Side-chain edits in a minibinder against an alphaproteobacterial thioesterase

The target is a thioesterase from Alphaproteobacteria.

Target sequence: MKLTDFPVHAYDKLRYGDTDRQGHINNAVFGTFLETGRCELLENGFGASWRKAGSSIVIVRQELDFIAEILWPGRVEIGTAVLKLGNSSIRLEQAVFQGETLVAKAETVLVHLGLDKRPAPLPDAARTVLIRLTRPCA

Starting binder sequence: GPPKRLRMIELWVMIDNPTDRQVREIVAREMRELRAEYGPGWLLTIDAVEADEHGVKVTVMAEELN

Backbone model:
């Protein structure tokens, strides 16, 4: 698995304040990197409209595997892909890299909520874009 | 021995203004389901439970047992 296998890329610059005494990025911060990647994918799928409409997209589940330490200074790169689309849900796969090193990976489940805060179908325009944002199969 | 897998699982359950009892029931249900899904090869530990007017967030640390 490598960054270029993912259709959507994002990055975050590492902050010294997020390090422990040994210069490793605190595990609590890894979720922030995943968020950067998720927002990038959602911008591609929904465009600016997901921020303007009264509907919302919420996280209901995230499973994050810690694979290697992240060292300050530098940056991380985040790959994000759609793993599965349901009627109102999006399952994502994400991977965090520092250079060539896979440092974390995750699966995240998002749900599209309508104005009544209940699950609502993914808009057709968004589904059309999202269904193509997959990783290549082996 | 070989490195154990370490995983953080976060679950968000939407509920308006949950009572303390509702929070406890949600946590118990989610942990029961998660333990069944993961099975005996994983040690699951509640790391945090956070509740507000919009829902309950449960953070679980999972360690793979070899």
């Amino acid at each position: 698995m490598k960054l270029t296998d993912f259709p959507v890329h994002a990055y975050d610059k590492l902050r010294y304040g997020d390090t422990d005494r040994q210069g490793h990025i605190n595990n609590a911060v890894f979720g922030t990197f995943l968020e950067t990647g998720r927002c990038e994918l959602l911008e591609n799928g929904f465009g600016a409209s997901w921020r303007k409409a009264g509907s919302s997209i919420v996280i209901v589940r995230q499973e994050l595997d810690f694979i290697a330490e992240i060292l300050w200074p530098g940056r991380v790169e985040i790959g994000t892909a759609v793993l599965k689309l349901g009627n109102s849900s999006i399952r994502l796969e994400q991977a965090v890299f520092q250079g060539e090193t896979l440092v974390a990976k995750a699966e995240t489940v998002l749900v599209h909520l309508g104005l009544d805060k209940r699950p609502a179908p993914l808009p057709d325009a968004a589904r059309t874009v999202l269904i193509r944002l997959t990783r290549p199969c082996a | 021995g070989p490195p154990k897998r370490l995983r953080m699982i976060e679950l968000w359950v939407m509920i308006d203004n949950p009572t303390d009892r509702q929070v406890r029931e949600i946590v118990a249900r989610e942990m029961r389901e998660l333990r069944a899904e993961y099975g005996p090869g994983w040690l699951l530990t509640i790391d945090a439970v956070e509740a507000d007017e919009h829902g309950v967030k449960v953070t679980v640390m999972a360690e793979e047992l070899n």

However plausible, the structures and binding effects described here are computed predictions, not measurements.

The first variant, R5M+R7L, is predicted to bind far worse than the starting design. Binder Arg5, in a loop, and Arg7, in the first strand, originally form salt bridges with target Asp65, and Arg7 also pairs with target Glu63. With uncharged replacements, no reliable binding arrangement emerges. Lost charge pairing is a likely cause, and the starting sequence remains the working design.

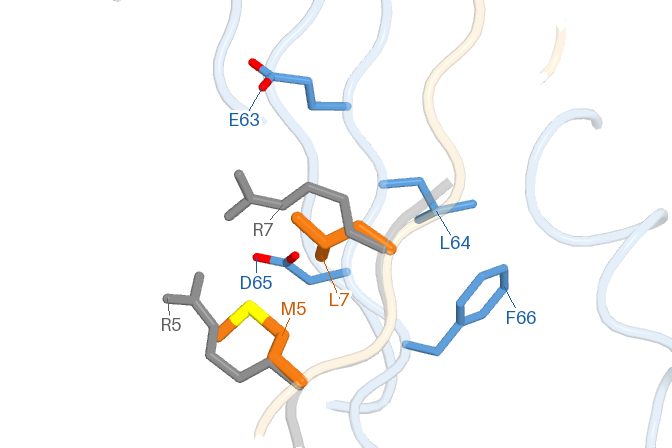
R5M+R7L is overlaid on the earlier pose near target Glu63, Leu64, Asp65 and Phe66, with old side chains gray, new ones orange and target residues blue. The close-ups each come from a single predicted structure, whose polar contacts are dashed; the description keeps to bonds found in a majority of the models.

With R7H+Y38F, the modelled interaction gets much weaker. Histidine is shorter than arginine and mostly neutral, while phenylalanine lacks the hydroxyl through which Tyr38, on the binder's first helix, hydrogen-bonds to target Glu63. Both edits take a partner from that acid, which may be why the binder cannot be placed with confidence.

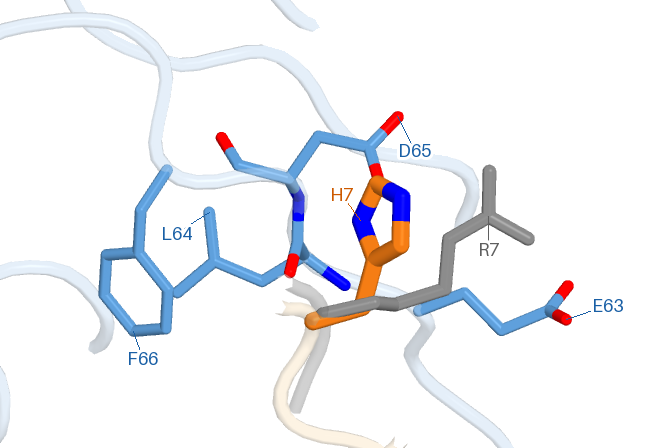
R7H is overlaid on the earlier pose beside target Glu63 and Asp65.

W12F is predicted to be harmless but brings no clear gain, and it is not kept. Trp12, in the binder's first strand, lies against target Ile59, Val60, Arg61 and Gln62. Phenylalanine retains only the packing and backbone hydrogen bond with Val60, and binder Glu10 loses a side-chain hydrogen bond to target Gln62. The extra contacts apparently contribute little.

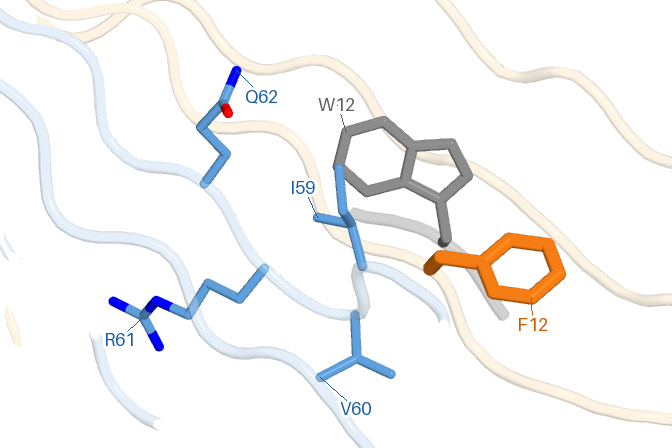
W12F is shown with target Ile59, Val60, Arg61 and Gln62.

W12E, at the same position, underperforms in silico by a wide margin. Glutamate makes no lasting contact with the target, and the binder sits in a different pose. A charged side chain is probably a poor substitute for an aromatic ring beside the nonpolar target Val60.

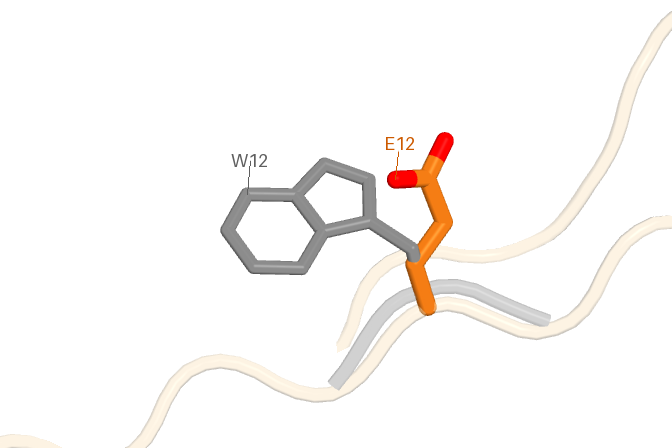
W12E is shown with the earlier binder laid onto the variant's pose.

For E10R+L34P, the predicted effect is strongly negative. Binder Glu10 originally hydrogen-bonds to target Gln62, while binder Leu34 only grazes target Arg61. The variant has no dependable bound pose. Proline could disrupt the helix containing position 34, and the charge reversal in the strand could also matter, but the effects cannot be separated.

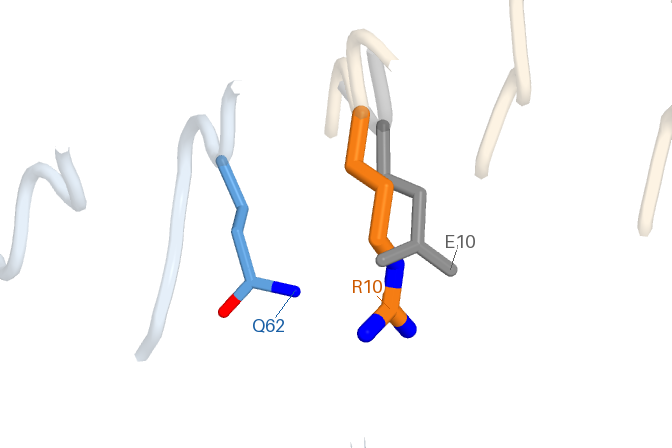
E10R is overlaid on the earlier pose next to target Gln62.

M8Q is predicted to bind better, and this variant becomes the working design. Like methionine, glutamine in the binder's first strand forms a backbone hydrogen bond with target Leu64 and rests against target Phe66. Elsewhere, binder Glu10 loses its side-chain hydrogen bond to target Gln62, and binder Trp12 no longer packs against target Arg61 and Gln62. Glutamine is more polar at a similar size, but the contacts do not explain the gain.

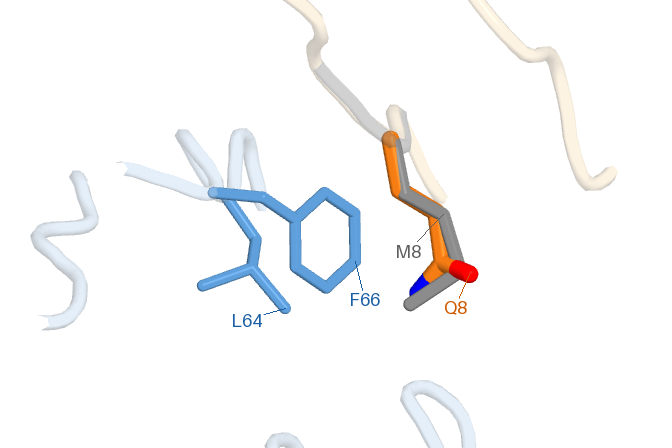
M8Q is shown with target Leu64 and Phe66.

Q8M+E10Y underperforms the new working design in silico. The restored methionine makes the same contacts as glutamine, while binder Tyr10 keeps the backbone bond to target Gln62 and adds packing against it. Undoing the previous edit could account for the decline, so the tyrosine's own effect is uncertain.

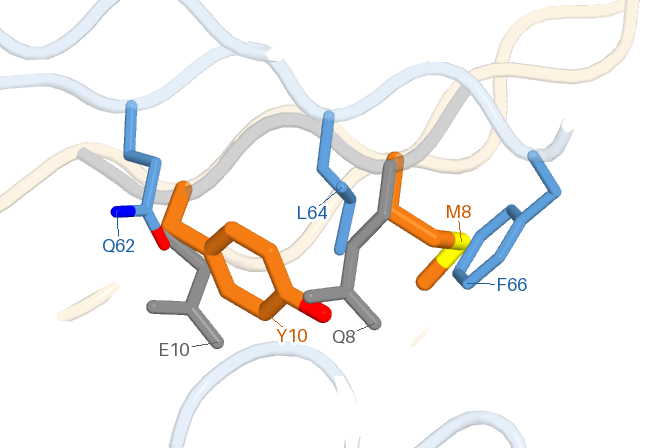
Q8M+E10Y is shown with target Gln62, Leu64 and Phe66.

R7E+M61I makes the modelled interaction far weaker. Binder Met61, in the third strand, has only marginal contact with target Phe66, whereas binder Arg7 pairs with target Glu63 and Asp65. No convincing complex forms after the edits. Repulsion between the new glutamate and those acids is plausible, although M61I may contribute.

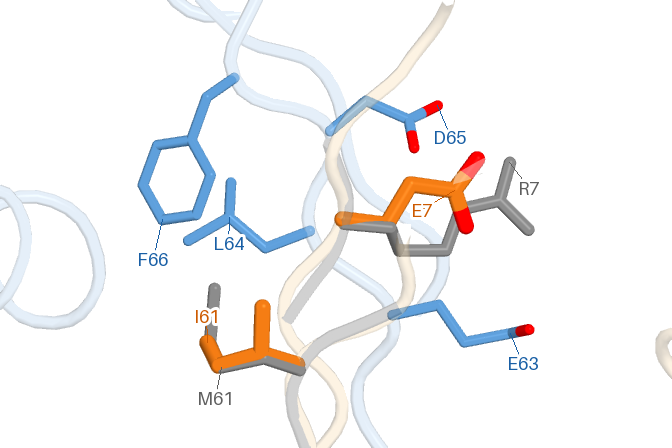
R7E+M61I is overlaid on the earlier pose near target Glu63, Asp65 and Phe66.

The predicted effect of I9T is negative. Ile9, in the binder's first strand, sits against target Glu63, but the smaller, polar threonine only brushes target Arg61, Gln62 and Glu63. The hydrogen bond from binder Tyr38 to that glutamate also disappears, suggesting that isoleucine's bulk helps hold these groups together.

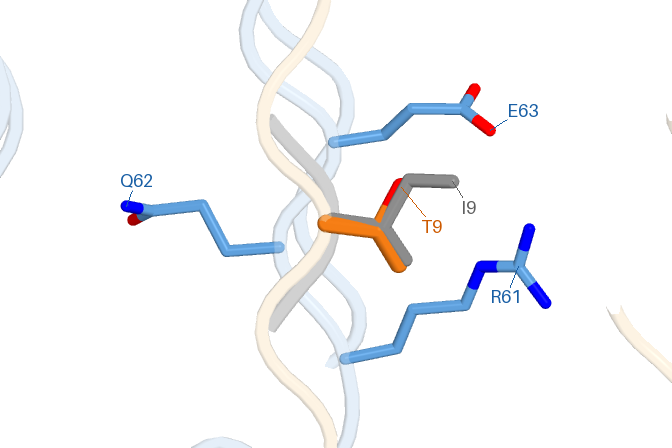
I9T is shown with target Arg61, Gln62 and Glu63.

W12E, now made in the binder carrying Gln8, is predicted to bind worse. In this working design, binder Trp12 covers target Val58 and Val60. Glutamate preserves the backbone bond to Val60 but loses the packing against both valines. The penalty is milder than before and again points to a preference for a nonpolar side chain.

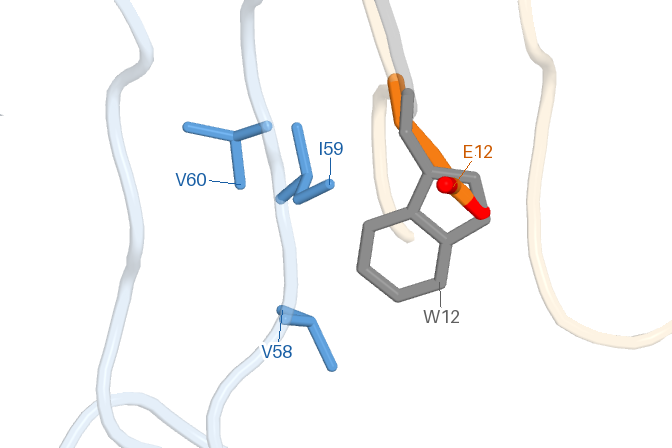
W12E is shown with target Val58, Ile59 and Val60.

Q8W is predicted to be very harmful. Tryptophan maintains the backbone bond to target Leu64 and the contact with target Phe66, but binder Leu6 loses its own packing against Phe66. The bulky ring may crowd out its neighbour in a space that accommodates the slimmer glutamine or methionine.

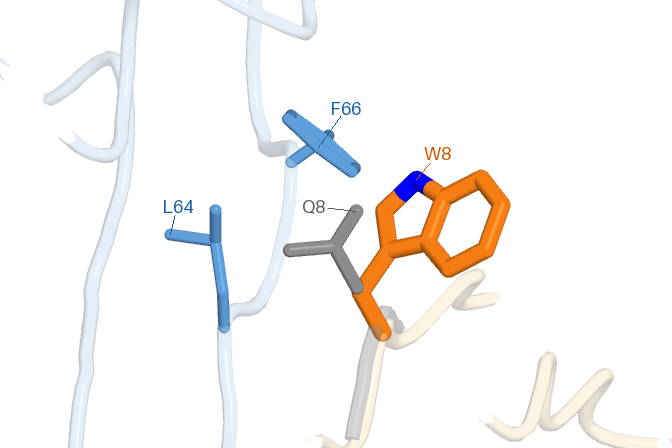
Q8W is shown with target Leu64 and Phe66.

With E37D+Y38F, both on the binder's first helix, the modelled interaction gets weaker. The salt bridge from binder Glu37 to target Arg61 dwindles to a glancing contact with the shorter aspartate. Binder Phe38 cannot make tyrosine's hydrogen bond to target Glu63, and binder Arg7 stops packing against that residue. The helix's polar contacts appear useful, though neither edit is tested alone.

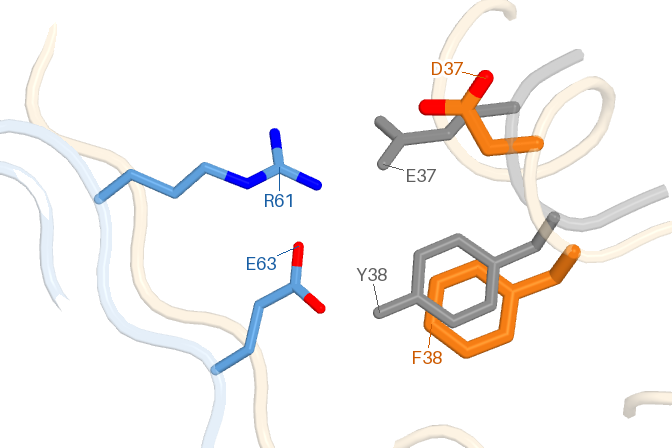
E37D+Y38F is shown with target Arg61 and Glu63.

R7I+L11W underperforms heavily in silico. Binder Trp11 contacts target Arg61, as leucine does at this strand position. Binder Ile7 touches target Asp65 but gives up arginine's salt bridges and its packing against target Glu63 and Leu64. These losses are the more visible explanation, although a cost from the larger tryptophan cannot be excluded.

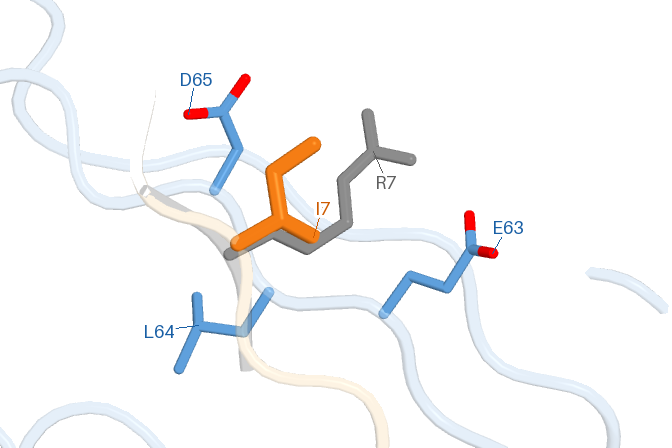
R7I is shown with target Glu63, Leu64 and Asp65.

R7W+M14F is predicted to bind far worse. Binder Trp7 lies against target Asp65 without any charge pairing, and position 14, further along the strand, trades its contact with target Leu113 for target Val58. Binder Leu6 also loses its backbone bond to target Phe66. Together, the edits seem to loosen the strand pairing as well as remove the salt bridges.

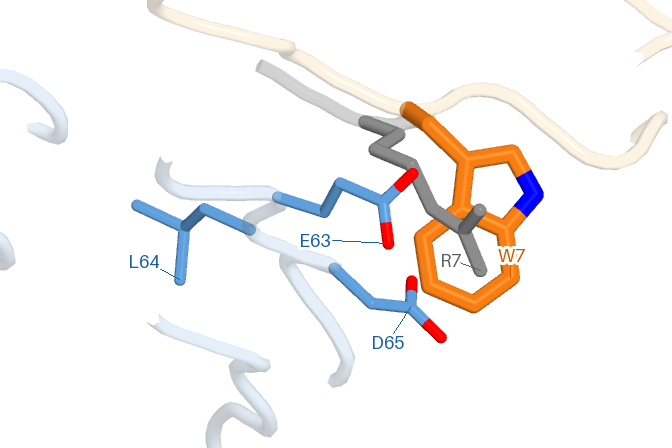
R7W is shown with target Glu63, Leu64 and Asp65.

W12F+H54D outperforms the working design in silico, and both edits are carried forward. Binder Phe12 keeps the backbone bond and packing with target Val60 while giving up target Val58. In a binder loop, His54 has no persistent target contact, whereas aspartate forms a salt bridge with target Lys117. The earlier neutral result for W12F makes this bridge a plausible source of the gain, but that test preceded M8Q, and H54D is never made alone.

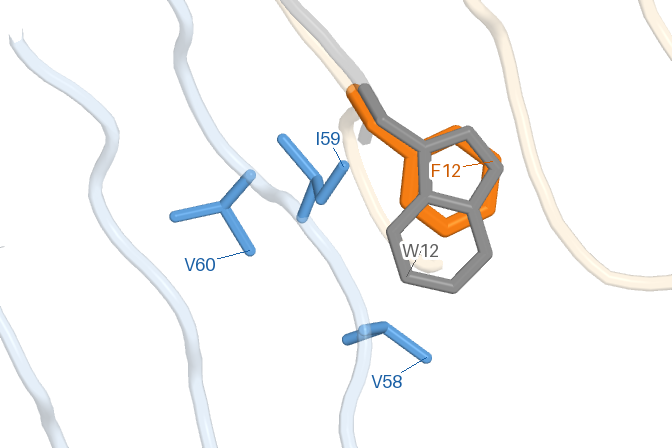
W12F is shown with target Val58, Ile59 and Val60.

For I9R, the predicted effect is strongly negative, and the edit is dropped. Arginine keeps isoleucine's packing against target Glu63 and adds a salt bridge to it, while binder Arg7 gains packing against target Asp65. However, the new positive charge lies close to target Arg61, which loses its salt bridge with binder Glu37. Repulsion and the broken pair probably outweigh the additions.

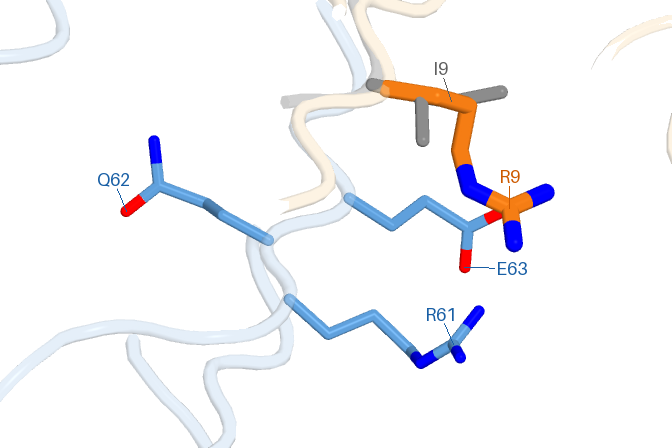
I9R is shown with target Arg61, Gln62 and Glu63.

The best design overall carries M8Q+W12F+H54D. It is predicted to bind far better than the starting design, and its interface is modelled with confidence.

Final binder sequence: GPPKRLRQIELFVMIDNPTDRQVREIVAREMRELRAEYGPGWLLTIDAVEADEDGVKVTVMAEELN

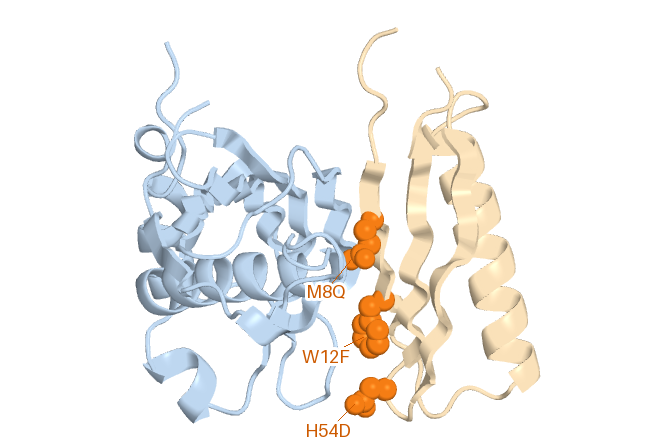
The final complex shows the target in pale blue and the binder in pale orange, with the side chains changed by M8Q+W12F+H54D as orange spheres.

The predictions favor a binder strand that pairs with the target's strand, with backbone hydrogen bonds from binder positions 6, 8, 10 and 12 to target Phe66, Leu64, Gln62 and Val60, respectively. Along the binder strand, they favor leucine at 6 and glutamine at 8 against target Phe66, isoleucine at 9 against target Glu63, and an aromatic ring at 12 over target Val60. Binder Leu11 and Met14 add packing against target Arg61 and Leu113.

Around this strand, the predictions favor complementary polar groups. Binder Arg7 pairs with target Glu63 and Asp65, and every variant replacing it is predicted to bind far worse, though each also carries another edit. The best design offers binder Glu37 to target Arg61, the hydroxyl of binder Tyr38 to target Glu63, and binder Asp54 to target Lys117. The modelled results argue against giving up these pairings, placing an acid at binder position 12, putting a bulky ring at 8, or making position 9 either small and polar or positively charged.